User: The target is a Lon N-terminal domain-containing protein from Colwelliaceae.

Target sequence: MNIPVFPLPIYLLPGGITRLRIFEQRYLNMVKNARNTDGFVISLYRADKSEYVGRWGSWVEIIDFQLGQDNVLVIDVKCNELVLIDDFQRNDENLLLARKQSMQHWPETKHTDETRIFSEQLKRFFSANSDLNELYKQEFVDQPNWVCARWLELFPISIEDKNHFAEAQSVDDAIEFLTAVIIDEKRIEKYL

Starting minibinder: MSLLEELKKKAEEAKEKNDYLSMIQVANAGMDLEKEDRKEFKKKLRELFSDPIFQFIISAMRNF

Predicted complex (target, then binder):
Amino acid sequence: MNIPVFPLPIYLLPGGITRLRIFEQRYLNMVKNARNTDGFVISLYRADKSEYVGRWGSWVEIIDFQLGQDNVLVIDVKCNELVLIDDFQRNDENLLLARKQSMQHWPETKHTDETRIFSEQLKRFFSANSDLNELYKQEFVDQPNWVCARWLELFPISIEDKNHFAEAQSVDDAIEFLTAVIIDEKRIEKYL
Amino acid sequence: MSLLEELKKKAEEAKEKNDYLSMIQVANAGMDLEKEDRKEFKKKLRELFSDPIFQFIISAMRNF
């Protein structure tokens, strides 16, 4: 089954939500055609390479539509799952299309002492940031995977790390990374 | 225009619009810069944004 692919410098893991401004006609038409459950795939690309298309992507659904003050279409999208993408082709409008296949991400995990600290700090971060509060109408701080994913989307990390943390077996590495940044540095309390 | 200058321009635009989602995205794109350019870009971000929360987020940018 062919699905539209939107290459963007945006990192979304399952449960992640972001806001997109849509300018180009091919993507305006994509949004019109994806009006129900089809959605599209965001393919993370490197900012220094305009033609990079990765082997995985964030399969998103559109959860809100609005017009910006400048009459630009604004959509909110939610990543429900990651997918593998291949068999790339372009249609008449130069819209990238691909075949998608199911991709596993992190298995369910239980909270540890560390991930409970991540949850507490994430709640404080969201409370201090109205943009994120408005975007995330529900917060799943009792789910370690959700919490870790939200932090990884916020921190500026390398493309190699972004690709690694999209892999199914990477959750322990993500916890180790977040421990080093959030707990061992003790920086978030200083800034909040 | 170099990637560094392009990202500096995008950071300035995000600051003018007070767009924190764009600020986070631009900081993440800065991780694609080579080491010396990344140092300069991190300094630029710290100068543009006084918000303590954003300062914390960009403090995780590795200089290497």
């Amino acid at each position: 089954m062919n699905i539209p692919v939107f290459p963007l410098p945006i990192y979304l893991l399952p449960g992640g939500i972001t806001r997109l401004r849509i300018f180009e006609q091919r993507y305006l038409n994509m949004v019109k055609n994806a009006r129900n459950t089809d959605g599209f795939v965001i393919s993370l690309y490197r900012a220094d390479k305009s033609e990079y298309v990765g082997r995985w992507g964030s399969w998103v659904e559109i959860i809100d539509f609005q017009l910006g003050q400048d009459n630009v279409l604004v959509i909110d999208v939610k990543c429900n799952e990651l997918v593998l993408i291949d068999d790339f082709q372009r249609n008449d409008e130069n819209l990238l299309l691909a075949r998608k296949q199911s991709m596993q991400h992190w298995p369910e995990t239980k909270h540890t002492d560390e991930t409970r600290i991540f949850s507490e700090q994430l709640k404080r971060f969201f409370s201090a940031n109205s943009d994120l509060n408005e975007l995330y109408k529900q917060e799943f701080v009792d789910q370690p995977n959700w919490v870790c994913a939200r932090w990884l989307e916020l921190f500026p990390i390398s493309i190699e790390d972004k690709n690694h943390f999209a892999e199914a077996q990477s959750v322990d590495d993500a916890i180790e990374f977040l421990t080093a940044v959030i707990i061992d540095e003790k920086r978030i309390e200083k800034y909040l | 225009m170099s990637l560094l200058e392009e990202l500096k321009k995008k950071a300035e635009e995000a600051k003018e619009k007070n767009d924190y989602l764009s600020m986070i995205q631009v900081a993440n794109a800065g991780m694609d810069l080579e080491k010396e350019d990344r140092k300069e870009f991190k300094k630029k971000l710290r100068e543009l944004f006084s918000d303590p929360i954003f300062q914390f987020i960009i403090s995780a940018m590795r200089n290497f």

All structures and binding effects here are computed predictions, not measurements.

The first design carries A27→W, in binder helix 2, where alanine rests against the target's P156. Does this variant lose affinity?

Reply: Yes, a large loss is predicted, and no reliable bound arrangement emerges. With no new contacts to inspect, the reason is an inference: tryptophan is probably too bulky for the space beside P156. The starting sequence remains the template, the best design so far, on which mutations are made.

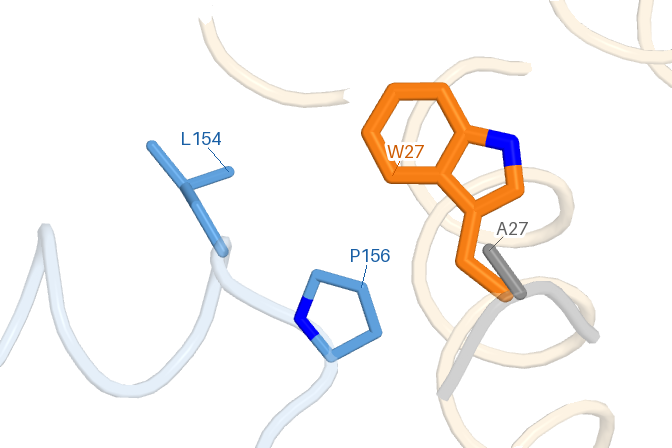
A27→W beside target L154 and P156, with the old side chain gray, the new one orange and target residues blue. Throughout, dashed lines are the polar contacts of just the one model drawn; the text goes by what most predictions agree on, which may be fewer bonds.

User: Binder L21, also in helix 2, touches target L135. Does L21→F make this a weaker binder?

Reply: No, predicted binding is essentially unchanged, so the template stays. The ring keeps L135 and reaches target D131 and L132. Elsewhere, binder D32 gains a salt bridge to target R46, while binder L3 leaves target D48. The site seems to tolerate a larger hydrophobic group without rewarding it.

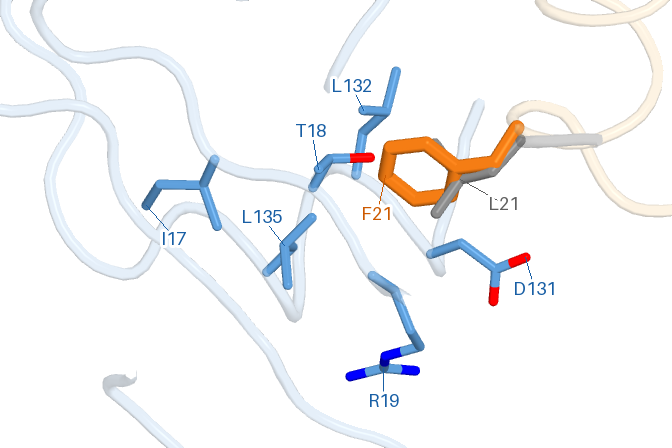
L21→F near target D131, L132 and L135.

User: In binder helix 4, Q55 lies against target Y191, and A60 against target F155 and V181. Which direction does binding move with Q55→V/A60→M?

Reply: Downward, by prediction, so neither is kept. V55 has no stable partner, while M60 adds target P156 to the alanine's contacts. Binder N28 loses its hydrogen bond to the target's F155 backbone, and binder F56 trades target W151 for V181. Losing Y191 or accommodating a long methionine could be responsible, but the pair doesn't separate them.

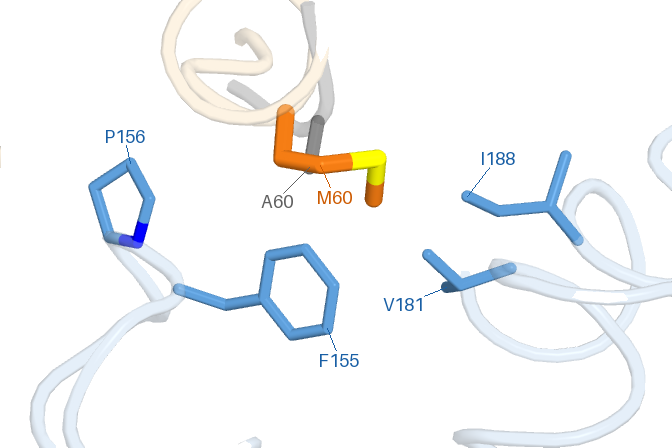
A60→M among target F155, P156, V181 and I188.

User: A60→E replaces that same alanine beside target F155 and V181. Does this variant outperform the template?

Reply: No, it is predicted to underperform and is dropped. Glutamate still meets both residues, but binder N28 again loses its bond to the F155 backbone, and binder F56 parts from target W151. Placing a charge against this nonpolar patch probably costs favorable interactions with water.

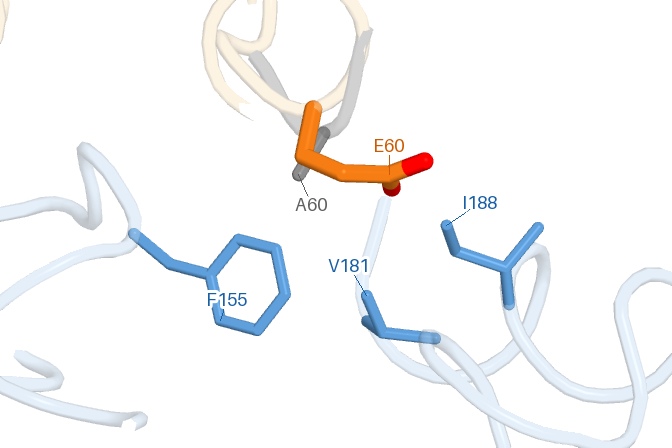
A60→E next to target F155, V181 and I188.

User: D32, in binder helix 2, touches target R46 and A47, hydrogen-bonds to the A47 backbone and sits near the target's negative D48. How does D32→E change affinity?

Reply: It probably leaves it unchanged, according to the prediction, and the template keeps aspartate. Glutamate gives up the R46 and A47 contacts while staying near D48, and binder L3 loses touch with D48. That these losses cost so little suggests this patch contributes only modestly.

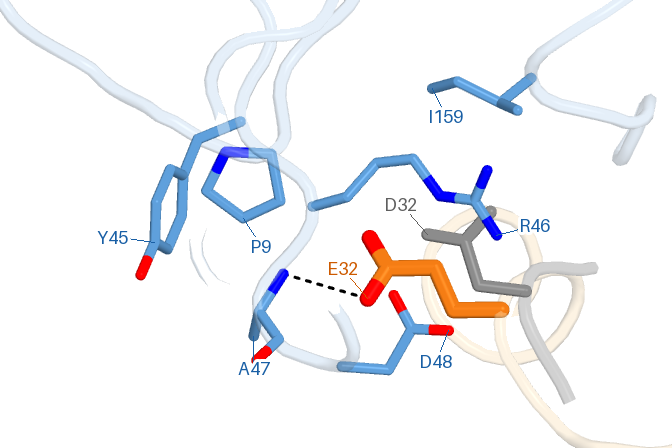
D32→E near target R46, A47 and D48.

User: Along binder helix 2, L21 meets target L135, and M31 lies across target P156, I157 and S158. Does the L21→T/M31→W variant lose affinity?

Reply: Yes, modelled affinity is lost, and the template stands. T21 only grazes target D131. W31 keeps I157 and S158 and hydrogen-bonds to the P156 backbone. Other contacts appear, but binder L3 leaves target A47 and D48, and binder N28 loses its bond to target F155. A small polar threonine may cover L135 poorly, or tryptophan may shift the helix.

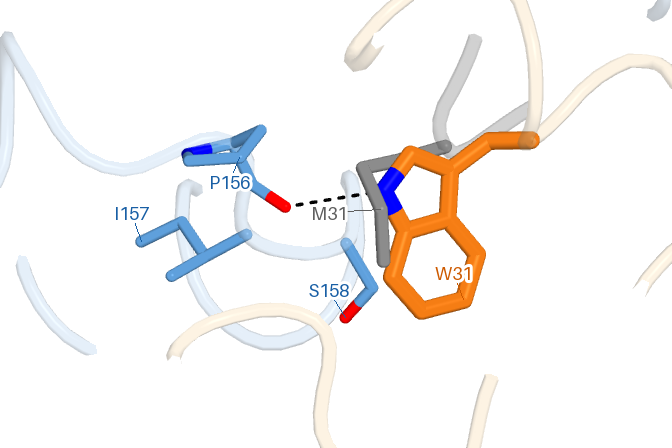
M31→W alongside target P156, I157 and S158.

User: In binder helix 4, Q55 contacts target Y191, while I58 just brushes target P156. Does Q55→V/I58→M weaken binding?

Reply: Yes, weaker binding is expected, so neither carries forward. This time V55 retains Y191, and M58 is as marginal as the isoleucine. Binder Y20, L21 and S59 even gain contacts, although binder N28 loses its bond to target F155. The contacts don't clearly explain the decline. Both designs containing Q55→V fare worse, which casts suspicion on it without isolating it.

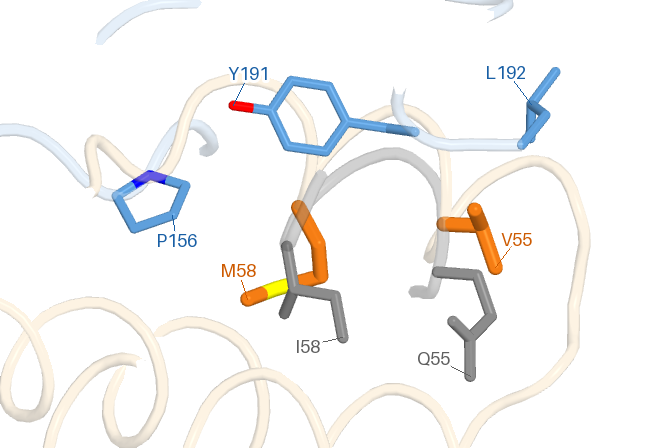
Q55→V/I58→M with target P156, Y191 and L192.

User: Also in binder helix 4, P52 touches target Y191, and F56 nestles among target W151, F155, I188 and Y191. Which way does binding move with P52→E/F56→Y?

Reply: Downward in the prediction, leaving the template as it is. E52 finds no lasting contact. Y56 leaves the aromatic cluster for target V181 and I182, hydrogen-bonding to their backbones. Its hydroxyl may be unwelcome in the original hydrophobic site, though replacing the proline could also contribute.

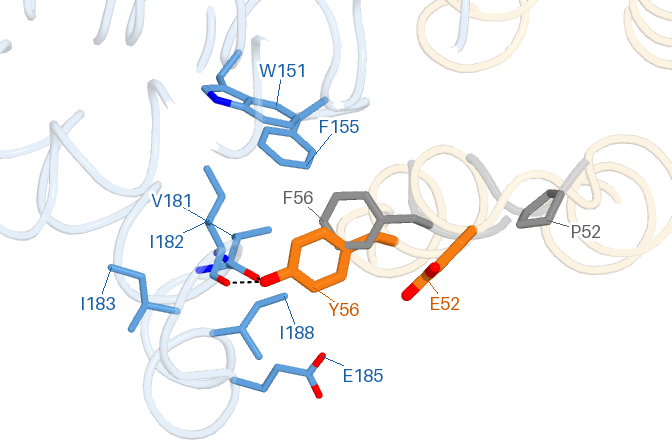
P52→E/F56→Y with target W151, F155, V181, I182 and I188.

User: L21→I changes the binder's helix 2 leucine that touches target L135. Does this variant outperform the template?

Reply: Yes, it outperforms in predicted binding and becomes the new template. I21 holds L135 and adds target R19 and D131. Nearby, binder I24 reaches target F125, and binder Q25 hydrogen-bonds to the R19 backbone. Since phenylalanine brings no benefit and threonine appears in a poorer design, the advantage may lie in combining hydrophobicity with branching close to the backbone.

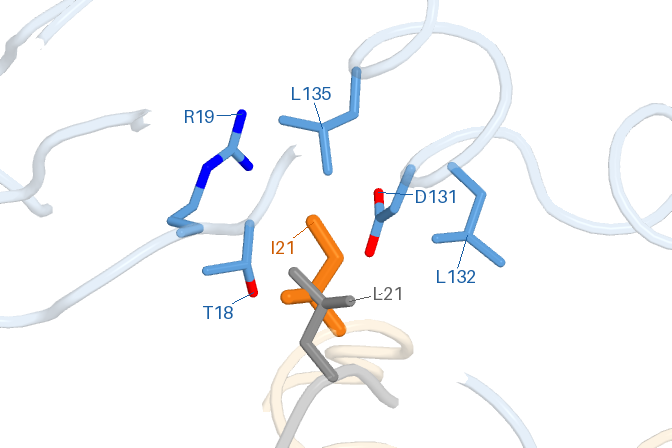
L21→I among target R19, D131, L132 and L135.

User: In this template, binder A60 touches target F155, and the binder's loop residue N63 has no steady partner. How does A60→V/N63→S change affinity?

Reply: It probably raises it, the prediction says, and both mutations join the template. V60 contacts target F155 and V181, while S63 remains unengaged. Binder I24 and I57 lose target F125 and W151, respectively. A compact nonpolar valine may suit this patch better than long methionine or charged glutamate, but its effect isn't separated from the serine's.

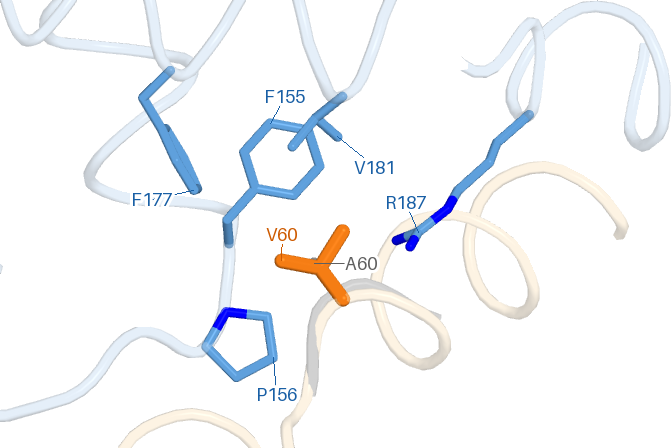
A60→V near target F155, P156, V181 and R187.

User: Y20, in binder helix 2, leans on target N129 and hydrogen-bonds through its backbone to target D131. Does the Y20→F variant lose affinity?

Reply: No, computed affinity is preserved, though without a gain the template stays. F20 keeps those interactions and also presses against target F125, D131 and L132, while binder N28 picks up target P156. The wider contact brings no clear benefit, and the hydroxyl appears dispensable.

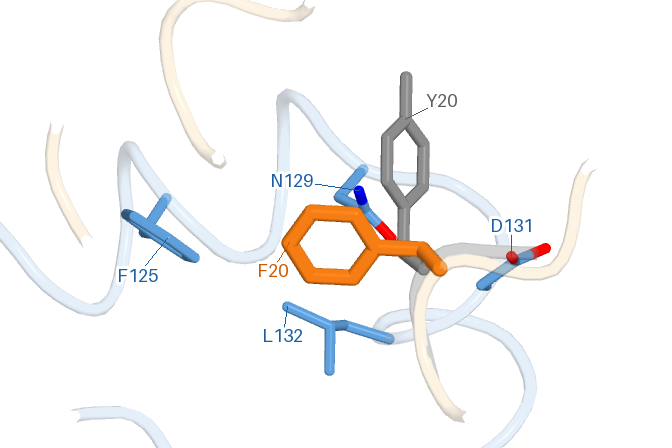
Y20→F beside target F125, N129, D131 and L132.

User: Y20→F/I53→S pairs that mutation beside target N129 with one in binder helix 4, where I53 touches target F125. Does it make a weaker binder?

Reply: No, a stronger one is predicted, and it becomes the template. F20 makes the same contacts as it does alone. S53 still touches F125 and adds a hydrogen bond to N129. Because Y20→F alone is neutral, the gain points to serine, perhaps in cooperation with F20, and plausibly to that new bond. Binder N28 loses its bond to target F155 here too, so that loss need not mean a poorer design.

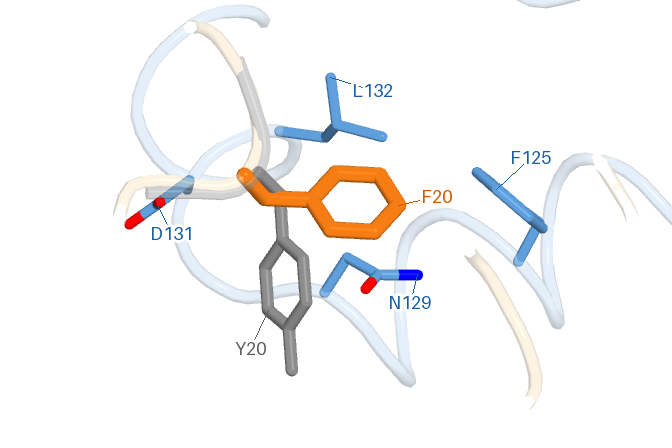
Y20→F in the paired design, with target F125, N129, D131 and L132.

User: Binder F20 now contacts target F125, N129, D131 and L132, and binder V60 contacts target F155, P156, V181 and R187. Which direction does binding move with F20→Y/V60→I?

Reply: Nowhere; modelled binding stays flat, and the template keeps F20 and V60. Both replacements reproduce the existing contacts, including the backbone hydrogen bond to D131. Position 20 seems to accept either ring, and position 60 either branched hydrophobic side chain.

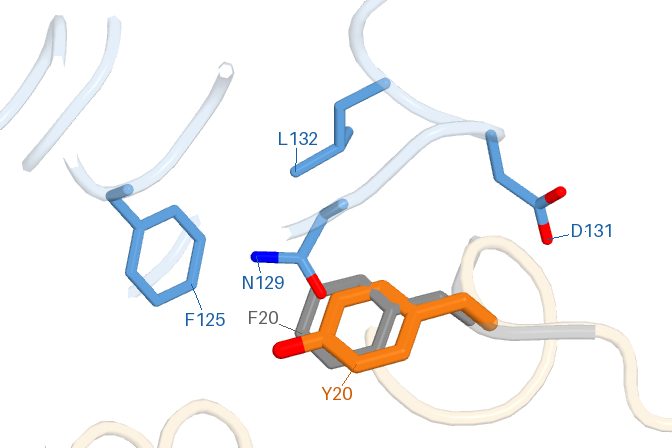
F20→Y beside target F125, N129, D131 and L132.

User: I24 in binder helix 2 rests on target L154, and I58 in helix 4 skims target P156. Does I24→L/I58→V outperform the template?

Reply: No, they are predicted to perform alike, so the template is retained. L24 keeps L154 and adds target L132, while V58 has no persistent contact. Binder N28 regains its bond to target F155, but it and binder V60 lose contact with P156. These conservative changes may simply exchange interactions of similar worth.

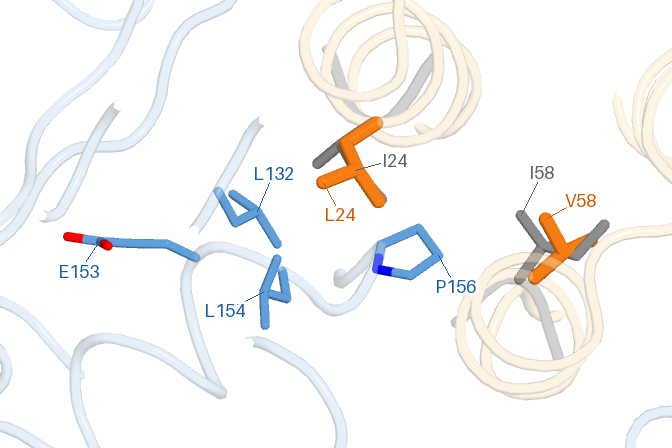
I24→L/I58→V with target L132, E153, L154 and P156.

User: The binder's loop residue D19 sits near the similarly charged target D131, and I57 in binder helix 4 fits against target F125, L154 and F155. How does D19→A/I57→E change affinity?

Reply: It probably lowers it sharply: the prediction is far worse and yields no trustworthy complex, so neither mutation is kept. Removing a repulsion at position 19 would not usually hurt, whereas burying glutamate among hydrophobic residues is costly. I57→E is thus the likelier cause, though neither is tested alone.

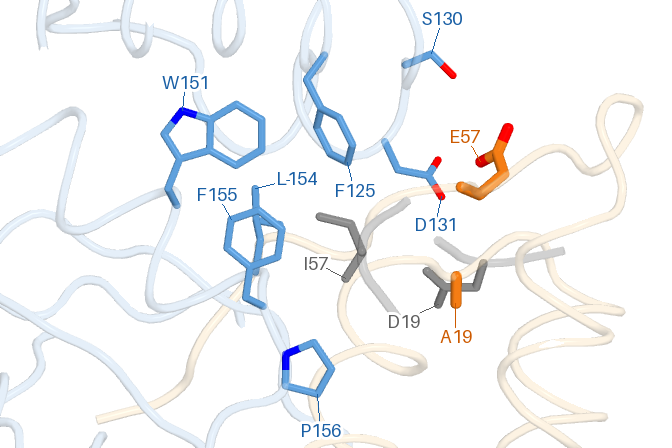
D19→A/I57→E laid onto the template's pose, with target F125, D131, L154 and F155.

User: Which design is best overall, and what does this target want from a binder?

Reply: The best carries Y20→F/L21→I/I53→S/A60→V/N63→S. Its predicted binding is far better than the starting design's, and its interface is modelled with confidence.

Final sequence: MSLLEELKKKAEEAKEKNDFISMIQVANAGMDLEKEDRKEFKKKLRELFSDPSFQFIISVMRSF

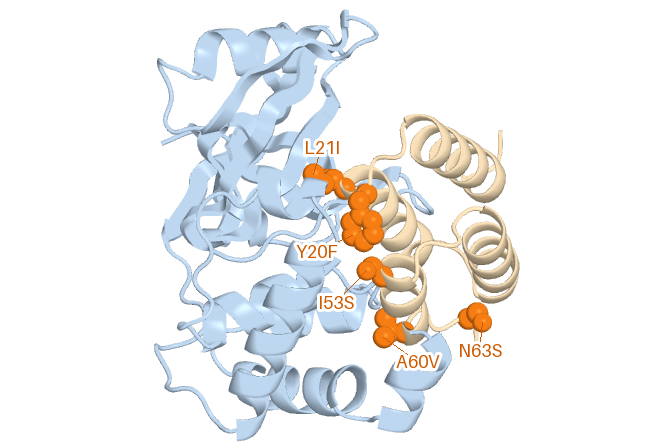
The final complex, with the target pale blue, the binder pale orange and side chains that differ from the start as orange spheres.

The predictions favor a hydrophobic face on binder helix 4, with F56, I57 and V60 covering the target surface formed by F125, W151, L154, F155 and V181. Position 60 appears best served by valine or isoleucine. Beside that face, they favor serine at binder position 53, which can hydrogen-bond to target N129.

On binder helix 2, they favor isoleucine at 21 against target R19, D131 and L135, and a small residue at 27 beside target P156, while either phenylalanine or tyrosine serves at 20. Binder Q25 hydrogen-bonds to target T18 and R19, and binder N28 to target E153, L154 and K162, though no mutation tests their importance.

The predictions argue against tryptophan at binder position 27 and negative charge at 60, and probably at 57. Paired mutations also suggest caution with valine at 55, tyrosine at 56, glutamate at 52, threonine at 21 and tryptophan at 31. Overall, matching each patch's shape and polarity seems to matter more than simply adding contacts.